# Side-chain edits to a minibinder against a heme ABC transporter ATP-binding protein

The binder covers a surface of helices and loops on the heme ABC transporter ATP-binding protein from Comamonadaceae. Aromatic and aliphatic side chains lie there among arginines, glutamines, a glutamate and exposed backbone.

Target sequence: MDDGSLHCQDIRLTAYRQGPLLARVDAQLRPSRVTAILGPNGAGKSTLLAALCGTQSPRQGQVLWDGAPLAQLPAAQRARRMAVMHQDTQLAFAFTVQEVVEMGRYPHRQHPAPDEAAIVQHCMQATGVAGLAQRALASLSGGERARVQLARALAQIPPEGQAQSGSRWLLLDEPTAALDLQHQHHAMALVRERSSCDGLGVIVVLHDLNLALRYADEVLLLPGQGEAALLGPVHAVLTLPTIARVWRIHGEMQTARDGTPQFIAGAHCAQLPGMDAPVALGAV

The starting design is a 66-residue minibinder with three helices.

Starting sequence: VSDDDVSDAEVRRAMRITLQKLFFGDTDEDEDDEEWFRDLELSDEAFGELAAIVRRYVLEELRRAQ

The two are predicted to dock like this:
């Protein structure tokens, strides 16, 4: 059964109104899975995320949400079923962590849940910020702030949207960039659980290929330079030839003990213009 | 600065800016959906506390600027 979708219908992305073409995207993203947006810097990953959440119209084409043009959906309607975690949000006031997470409930203010405080507390516990609840957000490290913003986004779309029709989405802009290794894996595992157990559609911009290989079901690859994006299963898209072509880095796939393929970058000696296959220069 | 010195328009603008940054990020364009901002002036038992929290912080910032 089709559970709905976010459908990039032949969209063209530019960094600014008359800028160069960054990407062409014709892809249908489905809920109940994690889709990682990957690509080199400047390939249009943040621009695509802005188009998917409706804050920036694509140069051409359109985004359809469950078959309806996203551009025709008011922000209040989008916010009740789509949460976006933006990179490094700066607020003007010294709100506490708990107050920021509580603000995630704003889209539901006219139809609150039976226990709003429980939603907020659970999200702070799940992201490991409950002990920081009374701290001012401005006093936190970048990693702590990122976890608070994830908690706020999760509070916006808690489990149990059973009475609500339509697909529900969590869009994450580099949610792991400021986190240490343990918190990166915790955050990815958390949102993967929400996709598999609650049917949430998770779209996450990542730079780490190995997080995508471990936690994503699909990859939407933006190769850069106006090339068409490629959507597919993570292990079908992230192959050694594709990694070498798109990121210009060679390496190998090794299977972790748990069976997950992981990319190990080789030493940086990419074939530069004019360098031959012989290794005579590397003898030192 | 007392509560009576801060206009409702100032509170609404501060809340609008906060909500736009929190939900829509740092963008050049403000979200202009009137439904999204309609309740900033309303008393609502479910979300009156959220508005009151933001109003308190706006008042504290204006007092500090004195």
């Amino acid at each position: 059964m089709d559970d709905g979708s976010l459908h990039c219908q032949d969209i063209r992305l530019t960094a600014y109104r008359q800028g160069p073409l960054l990407a062409r995207v014709d892809a249908q993203l489905r809920p109940s899975r994690v889709t990682a947006i990957l690509g080199p810097n400047g390939a249009g990953k943040s621009t695509l995320l802005a188009a998917l959440c409706g804050t920036q119209s694509p140069r051409q084409g359109q985004v359809l949400w469950d078959g309806a043009p996203l551009a025709q959906l008011p922000a209040a309607q989008r916010a009740r079923r789509m949460a976006v975690m933006h990179q490094d949000t700066q607020l003007a006031f010294a709100f506490t962590v708990q107050e920021v997470v509580e603000m995630g409930r704003y889209p539901h203010r006219q139809h609150p849940a039976p226990d709003e405080a429980a939603i907020v507390q659970h999200c702070m516990q799940a992201t490991g910020v409950a002990g920081l609840a009374q701290r001012a957000l401005a006093s936190l490290s970048g990693g702590e702030r990122a976890r608070v913003q994830l908690a706020r986004a999760l509070a916006q779309i808690p489990p149990e949207g059973q009475a609500q029709s339509g697909s529900r989405w969590l869009l994450l802009d580099e949610p792991t960039a400021a986190l240490d290794l343990q918190h990166q894996h915790h955050a990815m595992a958390l949102v993967r659980e929400r996709s598999s157990c609650d049917g949430l559609g998770v779209i996450v911009v990542l730079h780490d290929l190995n997080l995508a290989l471990r936690y994503a079901d699909e990859v939407l690859l933006l190769p850069g330079q106006g090339e068409a994006a490629l959507l597919g299963p993570v292990h079908a898209v992230l192959t050694l030839p594709t990694i070498a072509r798109v990121w210009r880095i060679h390496g190998e796939m090794q299977t972790a003990r748990d069976g997950t393929p992981q990319f190990i970058a080789g030493a940086h000696c990419a074939q530069l213009p004019g360098m031959d296959a012989p290794v005579a220069l590397g003898a030192v | 600065v007392s509560d009576d010195d801060v206009s409702d328009a100032e509170v609404r603008r501060a809340m609008r800016i906060t909500l736009q940054k929190l939900f829509f990020g740092d963008t050049d364009e403000d979200e202009d959906d009137e439904e999204w901002f309609r309740d900033l002036e309303l008393s609502d038992e479910a979300f009156g506390e959220l508005a009151a929290i933001v109003r308190r912080y706006v008042l504290e910032e204006l007092r500090r600027a004195q």

All structures and binding outcomes described here are computed, and none has been measured. Each step edits the best design so far and is compared with it, and edits carry forward only where stated.

## 1. L22D and R56K

With L22D and R56K, the variant scores far below the starting design. In helix 1, L22 had rested against the target's L91, M103 and R152, while R56 in helix 3 formed a salt bridge with target E99. No reliable complex is predicted. Burying a carboxylate among nonpolar groups is a plausible cost, although the edits are not separated.

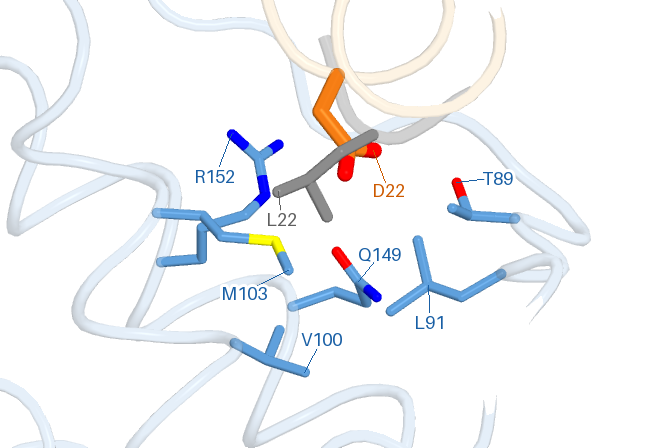
L22D near target L91, M103 and R152, with the old side chain gray, the new one orange and target residues blue. In every panel, a dashed line is a polar contact in that particular model; only those that persist from model to model count as bonds in the text.

## 2. L19E and F23R

Together, L19E and F23R score far below the start. L19 in helix 1 had touched target Y106, and the loop residue F23 lay against target G104, Y106, P107 and Q156. The variant cannot be placed with confidence. Both edits replace hydrophobic contacts with charges, which are probably costly to strip of water here.

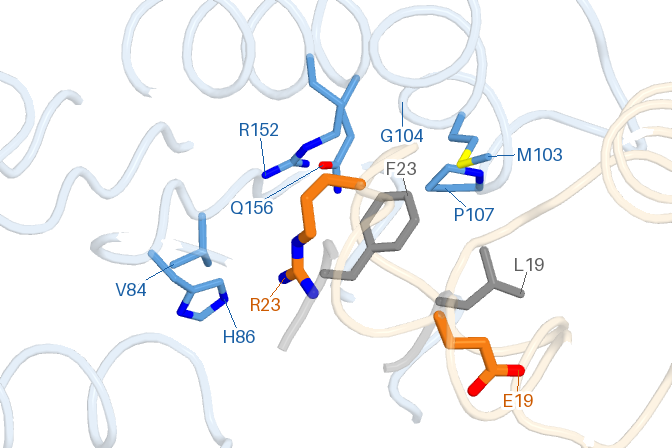
L19E and F23R laid onto the earlier design's pose, near target H86, G104, P107 and Q156.

## 3. R56E

R56E scores about level with the start and is not kept. Reversing this helix 3 charge removes the salt bridge to target E99, and the glutamate finds no lasting partner. Elsewhere, binder T18 gains target M103, while binder E31 loses its pairing with target R78. Neither salt bridge appears essential.

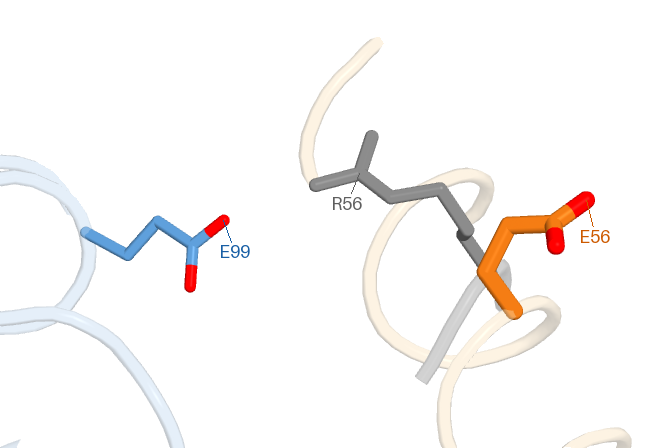
R56E beside target E99.

## 4. E31D, E35K and I53K

The combination of E31D, E35K and I53K scores much the same as the start and is set aside. Loop position 31 and helix 2 position 35 disengage, giving up salt bridges to target R78 and R80, respectively. In helix 3, K53 stays against target E99 and adds a salt bridge to it. Gains and losses may cancel, or each may matter little.

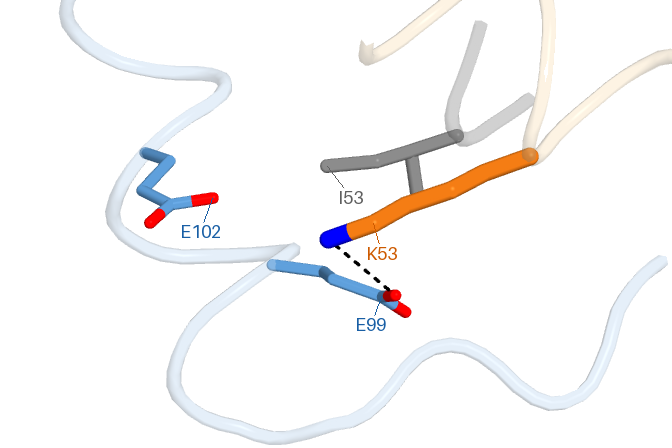
I53K with target E99 and E102.

## 5. R56M, Y57F and E61R

Editing helix 3 with R56M, Y57F and E61R gives a variant that scores far below the start. Binder Y57 had lain along target F93, A94 and F95, hydrogen bonding to the A94 backbone and to E99. Binder R56 paired with that same glutamate, and binder E61 touched target F93. The new placement is uncertain. Phenylalanine lacks tyrosine's hydrogen-bonding hydroxyl, a possible cause that this step does not isolate.

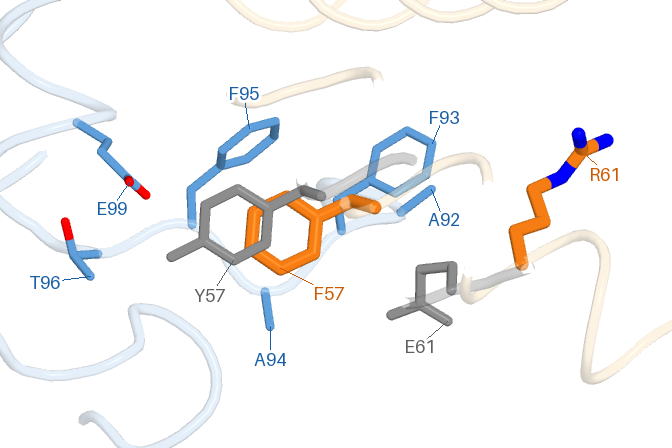
Y57F and E61R near target F93, A94, F95 and E99.

## 6. E31Q

E31Q scores far above the start and is carried forward. The loop glutamate had touched target A75 and paired with target R78, whereas the neutral glutamine makes no persistent contact. Binder T18 and F23 gain target M103, with F23 leaving target G104 and Y106, and binder F24 trades target T55 for A79. This repacking may help, but the contacts do not clearly explain the gain: steps 3 and 4 lose the same salt bridge without benefit.

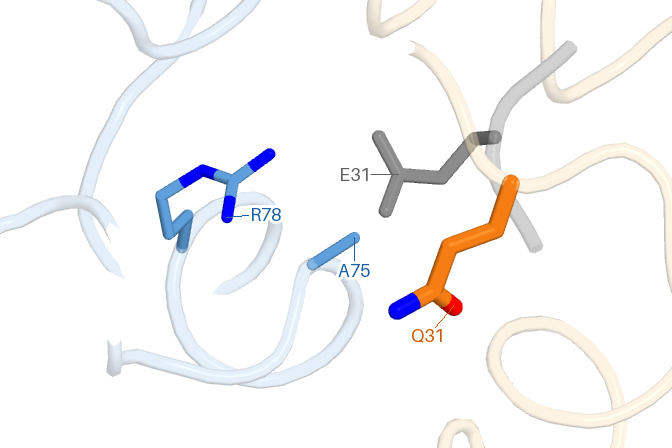
E31Q beside target A75 and R78.

## 7. F23N, D26S and Q31E

The loop edits F23N, D26S and Q31E score above the best design so far, and all are kept. F23 had contacted target M103, P107 and Q156; the smaller, polar N23 sits against target V84, and binder F24 takes over M103 and P107. S26 only grazes target R78, and the restored E31 has no steady partner. Binder L22 loses target L91 and its backbone hydrogen bond to target R152. The loop seems to settle differently, but no single edit can be credited.

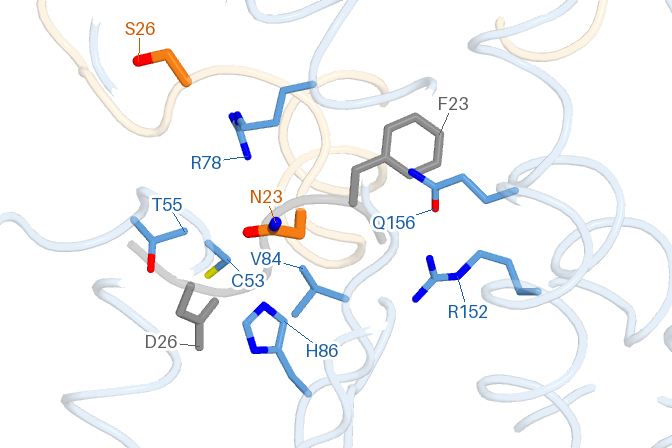
F23N and D26S with target R78, V84, H86 and Q156.

## 8. L22G, S26Q and A46L

A variant carrying L22G, S26Q and A46L scores far below the step 7 design. L22 had contacted target M103 and R152, S26 lay at the edge of target R78, and A46 in helix 3 fitted against target Y106 and R109. No dependable arrangement emerges. Glycine removes packing and may loosen helix 1, while leucine may crowd the space that alanine occupied.

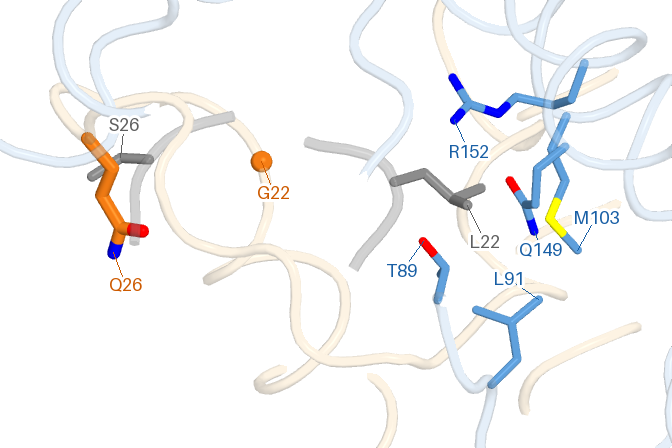
L22G and S26Q laid onto the earlier design's pose, with target L91, M103 and R152.

## 9. R56K and Y57I

R56K with Y57I scores far below the best design so far. K56 does not maintain the salt bridge to target E99. I57 still meets target F93 and F95 but cannot make the tyrosine's hydrogen bonds to target A94 and E99. Since step 3 tolerates losing the salt bridge, the tyrosine is the likelier loss, though it is not tested alone.

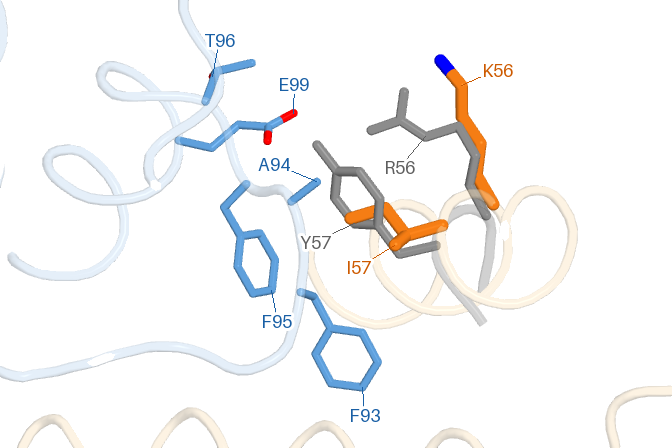
Y57I and R56K near target F93, A94, F95 and E99.

## 10. D39F

On its own, D39F scores below the step 7 design. In that design, this helix 2 aspartate only brushes target A75 and A76, and the phenylalanine likewise scarcely reaches A76. The contacts explain little; a large hydrophobic ring may simply be left exposed to water.

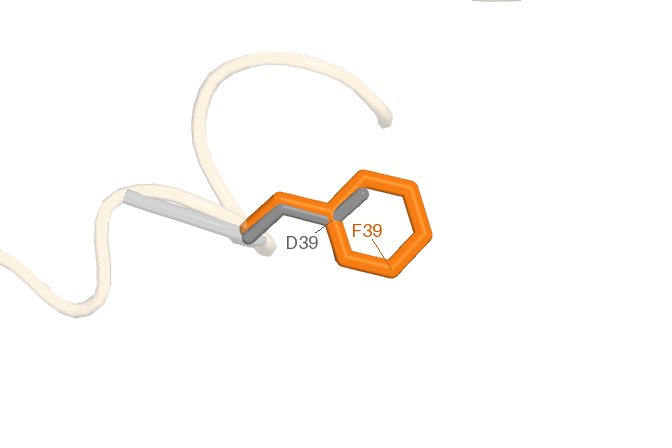
Close-up of D39F on the binder.

## 11. S43E and I53V

After S43E and I53V, the binder scores below the best design so far. The small loop residue S43 had nestled against target R109 and Q110, but glutamate holds neither, despite a charge complementary to arginine. The shorter V53 keeps target F95 and loses E99. Either loss could contribute, and a new backbone hydrogen bond between binder D39 and target A76 apparently does not compensate.

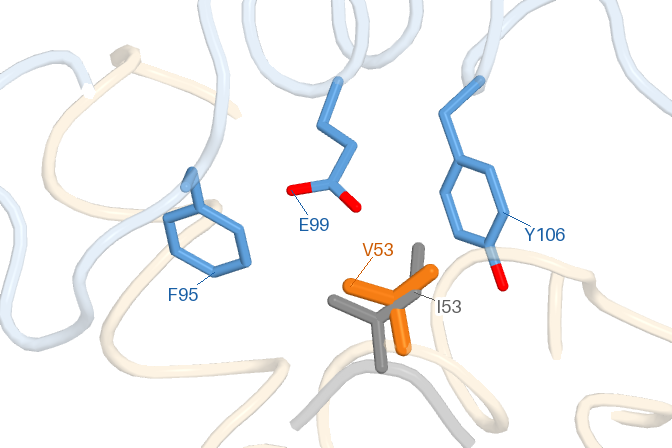
I53V with target F95, E99 and Y106.

## 12. T18Y

The single edit T18Y scores far below the step 7 design. The helix 1 threonine had sat against target F95 and M103, and with tyrosine the binder has no convincing position on the target. The ring is probably too large for this closely packed site.

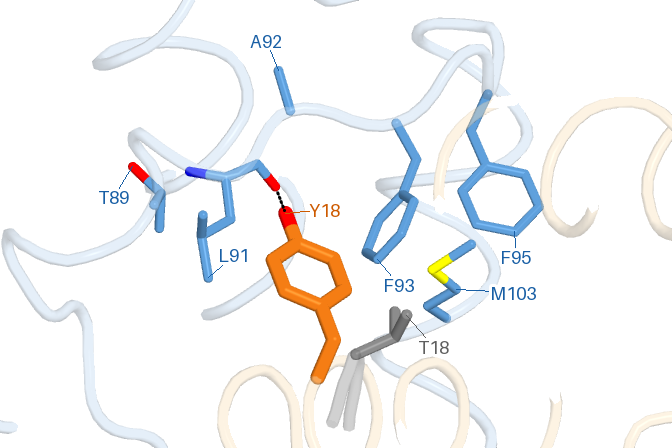
T18Y among target L91, F93, F95 and M103.

## 13. A46G, E49D and Y57A

Shortening helix 3 side chains through A46G, E49D and Y57A yields a design that scores far below the best design so far. G46 loses target Y106 and hardly reaches R109, while D49 drops the salt bridge to that arginine. A57 still touches target F93 and F95 but lacks the hydrogen bonds to target A94 and E99. The result fits a need for tyrosine, though the other losses, or glycine's tendency to weaken helices, could also matter.

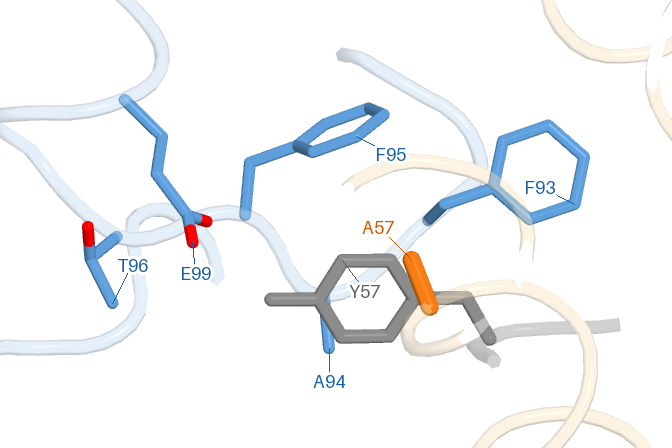
Y57A beside target F93, A94, F95 and E99.

## 14. E49V and E61L

The pair E49V and E61L scores far below the step 7 design. In helix 3, E49 had formed a salt bridge with target R109, and E61 had leaned on target F93. The predicted complex is too uncertain to show new contacts. Removing these charges may cost both attraction to the arginine and a favorable water-facing surface.

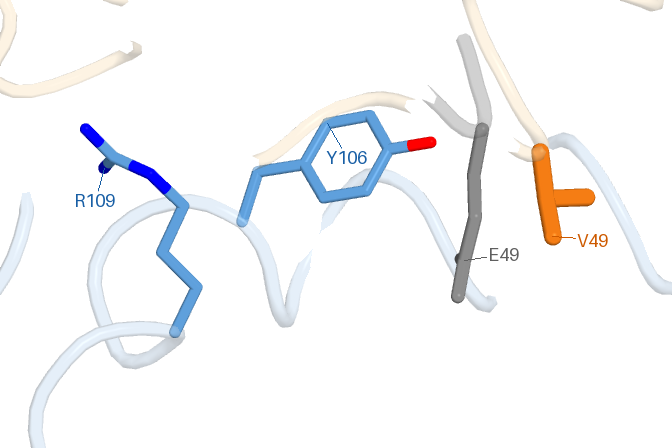
E49V near target Y106 and R109.

## 15. F24I and V58M

With F24I and V58M, the variant scores above the best design so far and replaces it. In the loop, I24 keeps target Q156 but gives up M103 and P107. In helix 3, M58 contacts target F93 as valine did. Binder L22 regains target L91 and its backbone hydrogen bond to target R152, and binder N23 gains a hydrogen bond to target H86. A smaller residue at 24 may let its neighbors seat better, although the flexible methionine could also contribute.

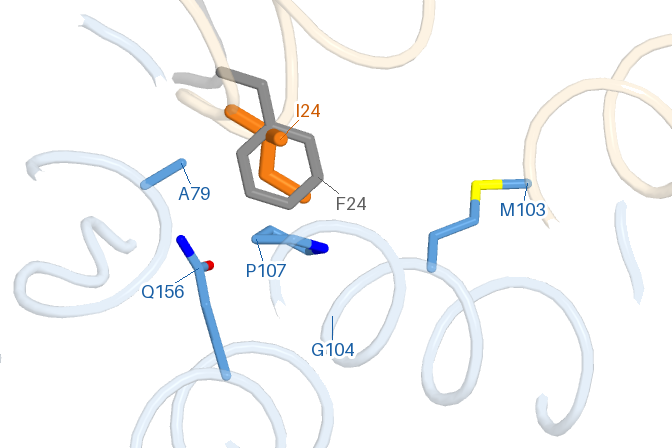
F24I with target M103, P107 and Q156.

## 16. L42F, M58F and E61V

Combined, L42F, M58F and E61V score far below the step 15 design. The loop residue L42 had touched target Y106, while M58 and E61 both met target F93. No trustworthy placement is found. Rigid rings may not fit where more flexible chains did. Binder E61 is also replaced in steps 5 and 14 with similar results, but never alone.

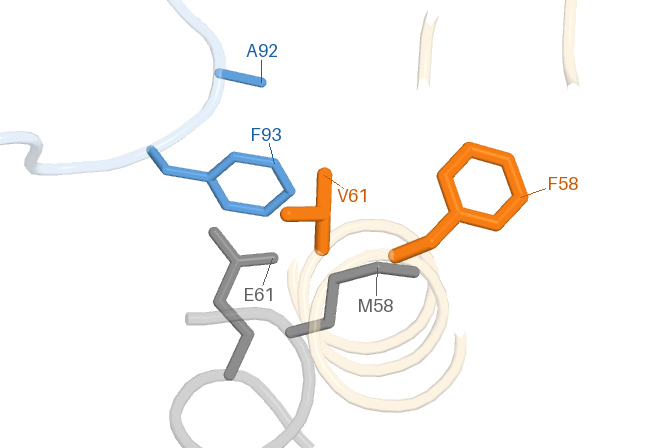
M58F and E61V laid onto the earlier design's pose, beside target A92 and F93.

## 17. D39L and E45Y

D39L plus E45Y scores far below the best design so far. L39 loses the aspartate's faint contact with target A75 and A76. In helix 3, E45 had formed a salt bridge with target R109, which tyrosine only skims. Binder L42 and S43 also lose target Y106 and Q110, respectively. Removing negative charge near the arginine plausibly hurts, and step 10 suggests that a hydrophobic residue at 39 adds to the cost.

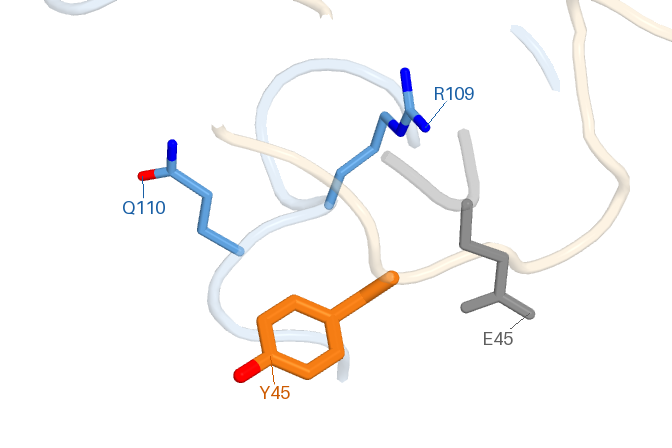
E45Y near target R109 and Q110.

## The best design and what the target favors

The step 15 design is the best overall. It scores far above the start, has a confidently predicted interface, and carries F23N, F24I, D26S and V58M.

Final sequence: VSDDDVSDAEVRRAMRITLQKLNIGSTDEDEDDEEWFRDLELSDEAFGELAAIVRRYMLEELRRAQ

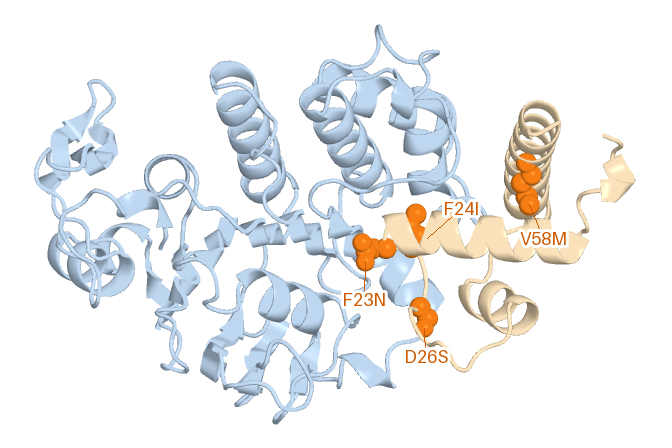
The whole final complex, with the target pale blue, the binder pale orange and side chains that differ from the start as orange spheres.

The predictions favor close, largely nonpolar packing over target L91, F93, F95, M103 and Y106. The binder supplies it with a compact T18 and a hydrophobic L22 in helix 1, and with L50, I53, V54 and M58 in helix 3. Tyrosine appears preferred at binder position 57, where it combines packing with hydrogen bonds to target A94 and E99. In the loop after helix 1, the favored combination includes a polar N23 at target H86 and an aliphatic I24 at target Q156.

Around target R109, the predictions favor small binder residues at 43 and 46 and glutamates at 45 and 49, whereas salt bridges from binder positions 31 and 56 seem dispensable. Single edits argue against a bulky ring at binder position 18 or 39. Combined edits suggest, less directly, avoiding charge at binder positions 19, 22 and 23, glycine at 22 or 46, and replacement of Y57 or E61.